# Minibinder design against Enhancer of rudimentary homolog

The target was Enhancer of rudimentary homolog from Spirotrichea.

Target sequence: MSATASTHTVVLLQFTEDENSRTYLDFDSINDALDGICQIYEQKLKVVNQDAQAITYDLCDLINYLDSIRDLSCLTYNDIQKTYIPHGRDWVKSKIYMSLKKQAK

Starting binder sequence: MEEILDRFEEAARAIGDEEYLREVQRYRAIFPPLPPKRRKRVLQYLRQRLRRRAADLIWRARDYRSSEAAALARAAARKVAALLRRLARR

The two are predicted to dock like this:
């Protein structure tokens, strides 16, 4: 992996139909962004399961959660074009699936 | 001290929000005599306003199909995001 594996990634989130619920998170790499998205779901689970000491979930639960977010997308920095490339929900789901599949090996 | 307000002005200029910039400058003028608790609330207010303005900019930039303006908006939002992360540590 090269020294340019770091890719500034901005995650765009709209949790409700209200456009005022729009926010963003930024990360130093795509993997950090994927981790951050998973942590959002994990925090939701902690609120729902207040007495749980450890949170577990399967990939289907996570994917269903991502589909429940009103609007979810990413912007990744392309150093060649000097611009951000937008990616939709399906791209995010695919990257998370690949990341978790790699870990399960 | 006023170094943190310099960073807010820098961020305001990066996103091109003249109204927000004027608000930051107004608070700079009265900031030194404020009590510490009041200063903390002002900084938190300015930070939340900046986050809202940056989010608006970034979301509009996503909707552009292809343009130099969209690329510039995204780059400016990156600078604001970095500054917000630094400000959160204070």
């Amino acid at each position: 992996m090269s020294a340019t594996a770091s890719t500034h990634t901005v995650v765009l989130l709209q949790f409700t139909e209200d456009e005022n619920s729009r926010t963003y998170l930024d990360f130093d790499s795509i993997n950090d962004a994927l981790d951050g998205i998973c942590q959002i779901y994990e925090q939701k689970l902690k609120v729902v399961n207040q007495d749980a000491q450890a949170i577990t979930y399967d990939l289907c639960d996570l994917i269903n959660y991502l589909d429940s977010i009103r609007d979810l997308s990413c912007l990744t920095y392309n150093d060649i074009q000097k611009t951000y490339i937008p990616h939709g929900r399906d791209w995010v789901k695919s990257k998370i699936y690949m990341s978790l599949k790699k870990q399960a090996k | 001290m006023e170094e943190i307000l310099d960073r807010f002005e820098e961020a305001a200029r990066a996103i091109g929000d003249e109204e927000y910039l004027r608000e930051v400058q107004r608070y700079r003028a009265i900031f030194p005599p404020l009590p510490p608790k009041r200063r903390k609330r002002v900084l938190q207010y300015l930070r939340q306003r900046l986050r809202r303005r940056a989010a608006d900019l970034i979301w509009r930039a996503r909707d552009y199909r292809s343009s130099e303006a969209a690329a510039l908006a995204r780059a400016a939002a990156r600078k604001v995001a970095a500054l917000l992360r630094r400000l959160a540590r204070r």

All structures and binding outcomes here were computed, and none was measured experimentally.

## The binder helices over the target's strands

In round 1, R51->W/V80->E ranked lower than the starting design, the initial parent. The original residues, in binder helices 3 and 4 respectively, had only grazed target Y24. The variant could not be placed confidently on the target, so contacts offered no explanation.

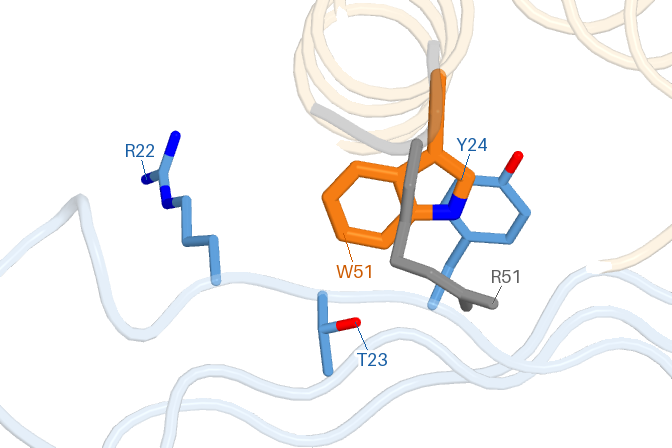
R51->W near target R22, T23 and Y24, with the old side chain gray, the new one orange and target residues blue. Dashes in these pictures mark polar contacts in a single prediction; a bond that most other predictions lack is treated as absent in the text.

Round 2 tested R52->E/R62->E, which came out far behind in the prediction. In helix 3, R52 had hydrogen-bonded to the backbone of target N20, while R62 had formed a salt bridge with target D71 and a hydrogen bond with S73. No reliable pose emerged, though a glutamate at 62 would plausibly repel D71.

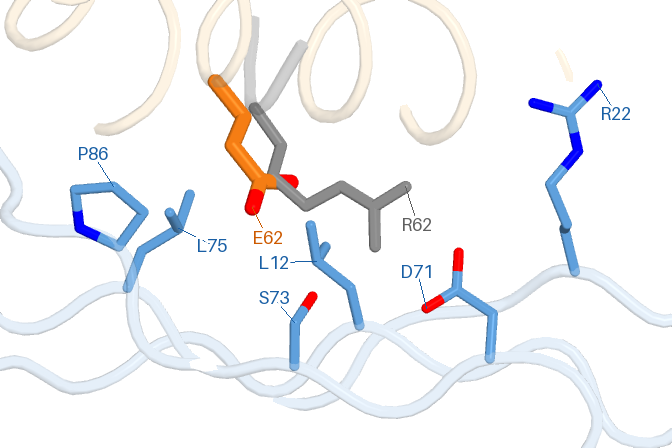
R62->E with target L12, R22, D71 and S73.

W59->D/A75->Y, in round 3, was far inferior by the score and also lacked a dependable pose. W59, in helix 3, had lain against target L12, L13, Q14, R22 and D71, whereas A75, in helix 4, had made no lasting contact. Replacing a large ring with a small acid beside D71 was the likelier cause, but the changes were not tested separately.

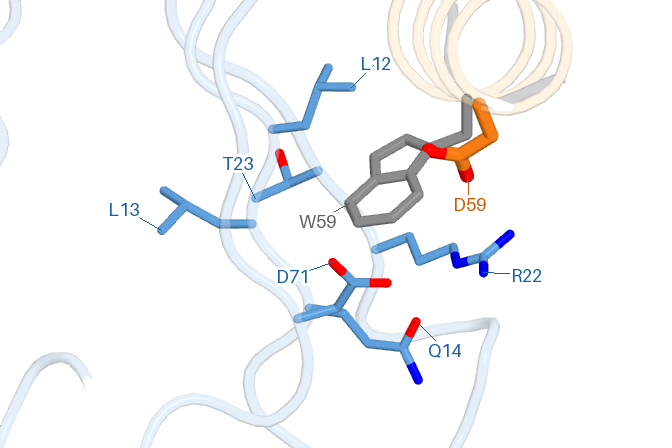
W59->D laid onto the earlier design's pose, with target L12, L13, Q14, R22 and D71.

In round 4, W59->F/A81->M came out ahead in the prediction and became the parent. F59 retained most of the tryptophan's packing, giving up target Q14 and a hydrogen bond to the T23 backbone. In helix 4, A81 had touched target Y24 and D26; the longer M81 spanned H8, V10 and Y24. Binder D56 also gained a salt bridge with target R22. Either change, or both, could have supplied the benefit.

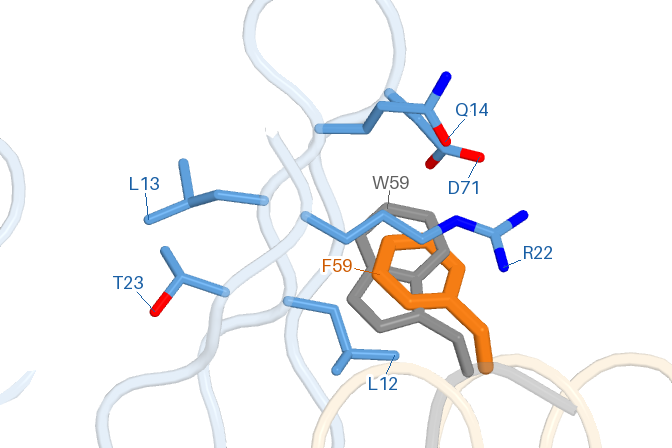
W59->F with target L12, L13, Q14, R22, T23 and D71.

## The L75–Y84 patch and the central contacts

R74->M ranked far higher in round 5 and was carried forward. In the parent, this helix 4 arginine only brushed target T83, but methionine settled against L75 and Y84. A flexible, uncharged chain probably suited these leucine and tyrosine surfaces better. Nearby, binder R78 exchanged its packing against target Y84 for a hydrogen bond.

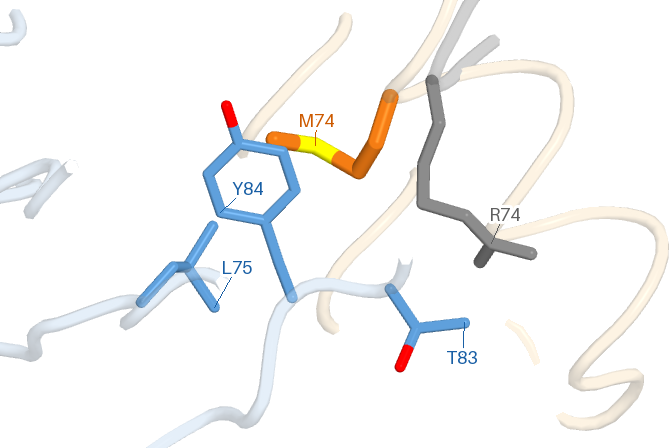
R74->M with target L75, T83 and Y84.

Round 6, R51->A, finished about level with the parent and was not kept. R51 had rested on target Y24 and hydrogen-bonded to its backbone, while alanine scarcely reached it. Those contacts apparently contributed little.

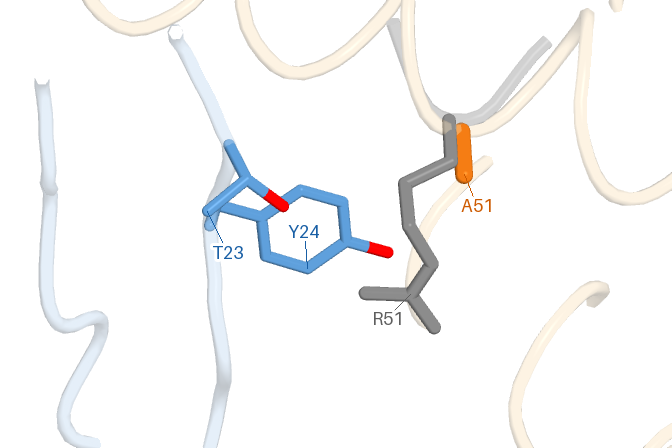
R51->A with target T23 and Y24.

In round 7, F59->D/M81->H was expected to hurt considerably. D59 kept only target L12 from the ring's packing partners and put a negative charge near D71. H81 hydrogen-bonded to target Y24 and D26 but lost H8 and V10, and binder R85 lost its salt bridge to D26. Reduced nonpolar coverage and charge repulsion probably outweighed the new bonds.

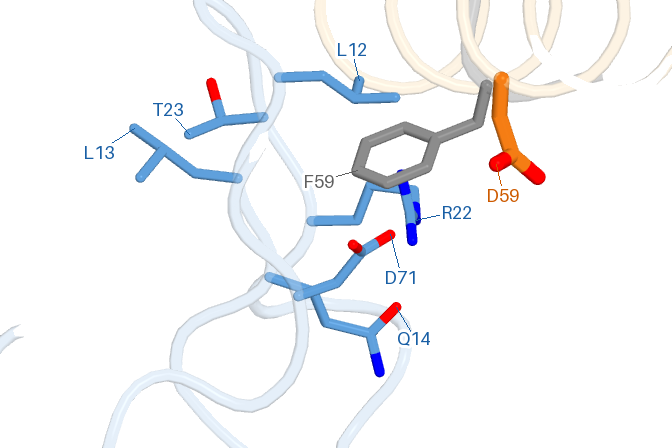
F59->D with target L12, L13, R22 and D71.

R62->G, in round 8, ranked far lower. Glycine preserved none of the arginine's interactions: packing against target L12 and L75, the salt bridge with D71 and the hydrogen bond with S73. This single change showed that R62 mattered to the prediction, although glycine may also have loosened the helix.

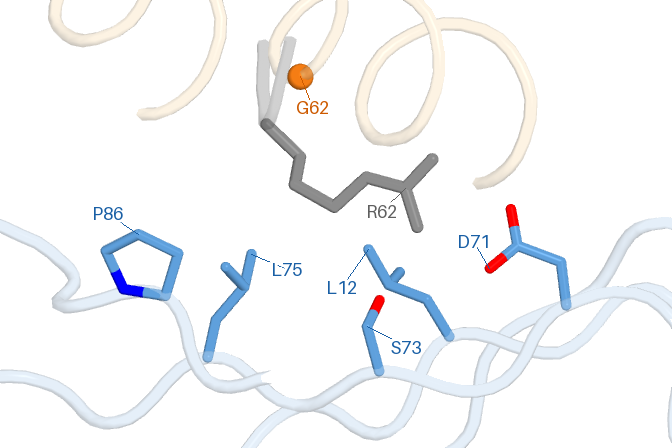
R62->G with target L12, D71, S73 and L75.

Round 9 introduced M74->T, which was inferior by the score. Threonine still met target Y84 but no longer reached L75, suggesting that the patch needed a side chain long and nonpolar enough to cover both.

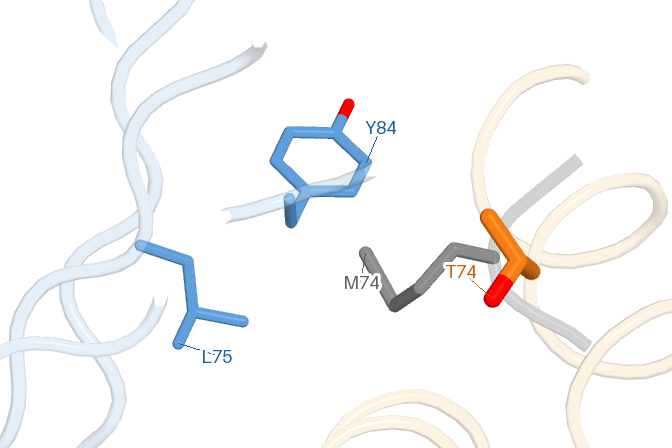
M74->T with target L75 and Y84.

## Helix 4 and the site beside D71 and S73

In round 10, R78->L/M81->Y came out far behind in the prediction. R78 had leaned on target Y77 and hydrogen-bonded to Y84, and M81 had covered H8, V10, Y24 and D26. Leucine cannot form that bond, and a rigid ring might fit poorly in the methionine's place, but the pose was too uncertain to confirm either idea.

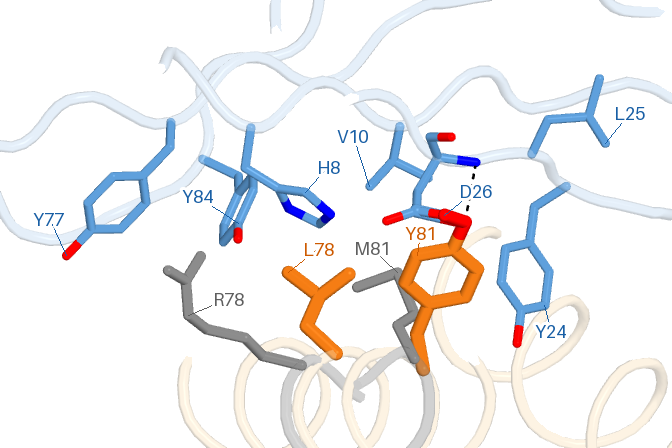
R78->L/M81->Y with target H8, V10, Y24, D26, Y77 and Y84.

D56->E/M74->E ranked lower in round 11. D56, in helix 3, was by then only grazing target R22, and E56 found no stable partner. E74 hydrogen-bonded to target T83 and the Y84 backbone but, like threonine, lost L75. The added polar bonds seemed not to replace that nonpolar contact, though a cost from E56 could not be excluded.

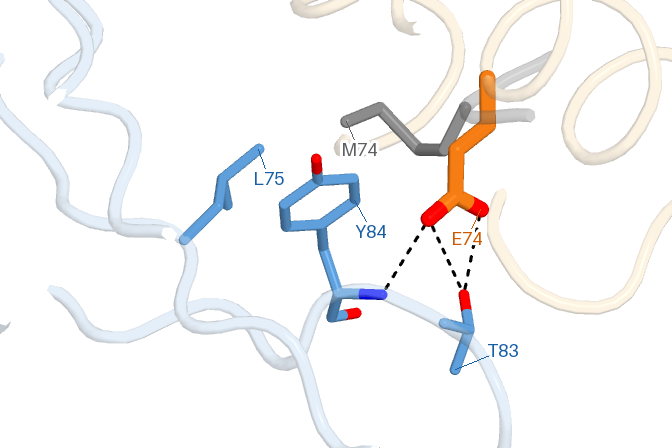
M74->E with target L75, T83 and Y84.

Round 12 combined R62->W/R78->M and was far inferior by the score. W62 lay against target L12, S73, L75 and P86, without the arginine's salt bridge to D71 or hydrogen bond to S73. M78 contacted target Y77 and Y84 but lost the hydrogen bond to the latter. Broader packing apparently did not compensate for the missing polar interactions.

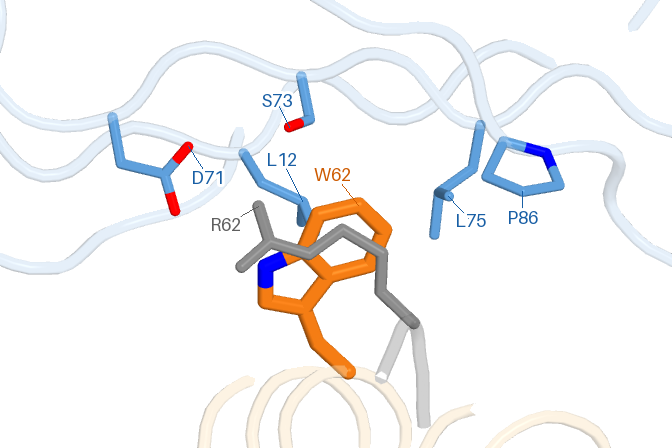
R62->W with target L12, D71, S73, L75 and P86.

In round 13, R62->Y ranked far lower. Tyrosine kept the packing against target L12 and L75 and added P86, yet made neither the D71 salt bridge nor the S73 hydrogen bond. Every replacement at 62 had removed the positive charge, which pointed to arginine's polar tip as the important feature.

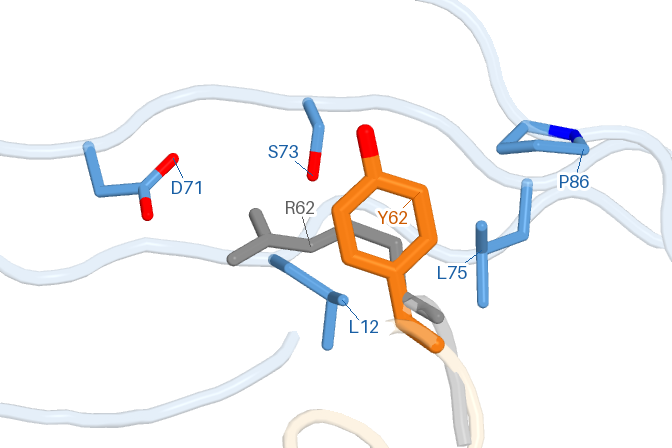
R62->Y with target L12, D71, S73, L75 and P86.

## The flanks of the interface

A54->V/L84->I, in round 14, left the prediction essentially unchanged and was not retained. In helix 3, valine turned a marginal contact with target Y24 into closer packing. In helix 4, isoleucine largely gave up the leucine's contact with that same tyrosine, as did binder I58 in helix 3. The gains and losses may have cancelled.

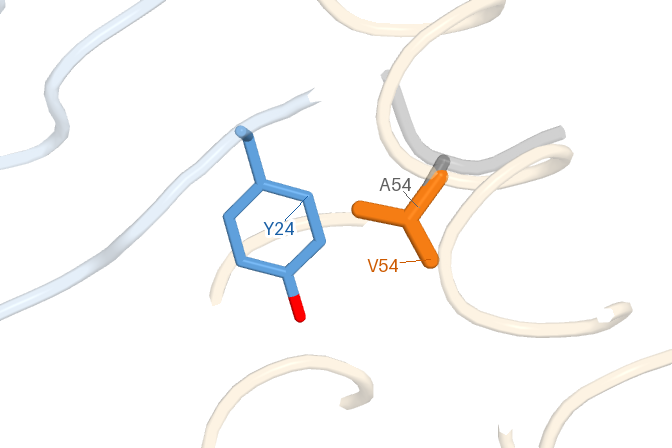
A54->V with target Y24.

Round 15 tested R78->M alone, and it was expected to hurt. Methionine rested against target Y84 but lost both the hydrogen bond to it and the contact with Y77. Arginine's reach and ability to donate hydrogen bonds probably suited these two tyrosines better.

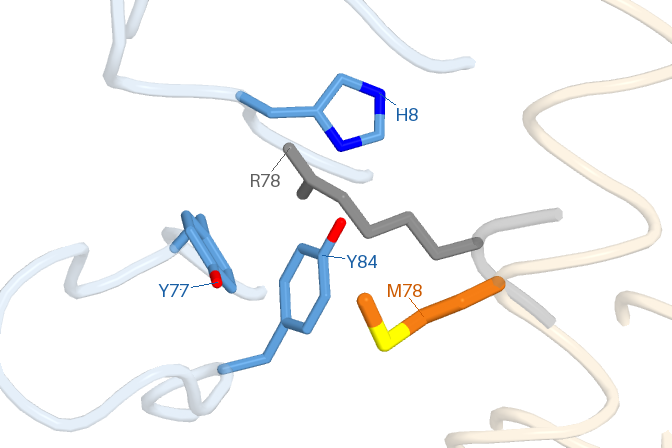
R78->M with target H8, Y77 and Y84.

In round 16, R52->N/D56->T was superior by the score and became the parent. R52 had retained only a slight contact with target N20, whereas N52 hydrogen-bonded to the backbone of E19, N20 and R22. T56, like the aspartate before it, hardly touched R22. The compact amide's fit to the backbone was the likelier source of the gain, but neither change was isolated.

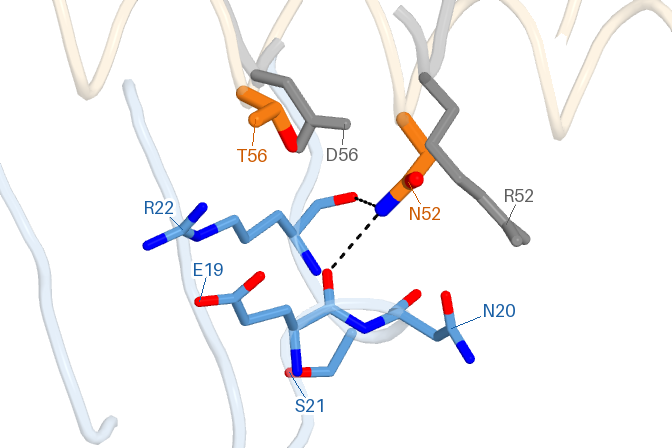
R52->N/D56->T with target E19, N20, S21 and R22.

## The whole interface

The best design carried R52->N/D56->T/W59->F/R74->M/A81->M. It ranked far higher than the starting design, and its interface was predicted with confidence.

Final binder sequence: MEEILDRFEEAARAIGDEEYLREVQRYRAIFPPLPPKRRKRVLQYLRQRLRNRAATLIFRARDYRSSEAAALAMAAARKVMALLRRLARR

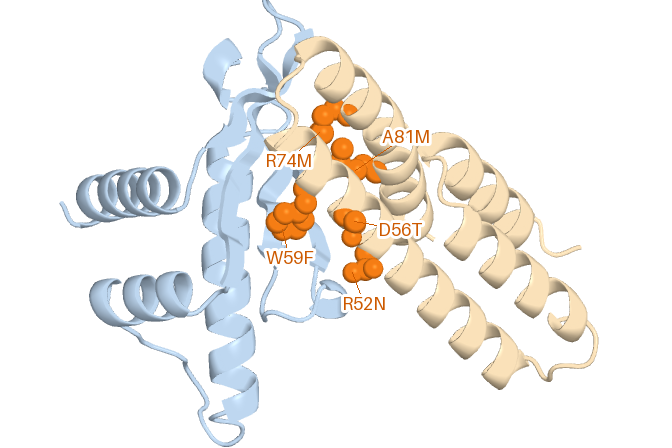
The final complex, with the target pale blue, the binder pale orange and side chains that differ from the start as orange spheres.

The predictions favored nonpolar coverage of the target's strands, combined with a few well-placed polar groups. The clearest preferences were at three binder positions: arginine at 62 for target D71 and S73, methionine at 74 across target L75 and Y84, and arginine at 78 to hydrogen-bond to Y84.

Paired changes gave less direct support for an aromatic ring at binder 59 over target L12 and L13, a flexible nonpolar chain at 81 across target H8, V10 and Y24, and asparagine at 52 against the backbone of target E19, N20 and R22. Binder A55 and I58 added packing, and R85 formed salt bridges with target D26 and D28, though none of the three was varied.

The predictions disfavored glycine or aromatic rings at 62, a short or polar residue at 74, and nonpolar replacements at 78. Variants that placed an acid near target D71, at 59 or 62, or a ring at 81 also ranked far lower, always alongside a second change.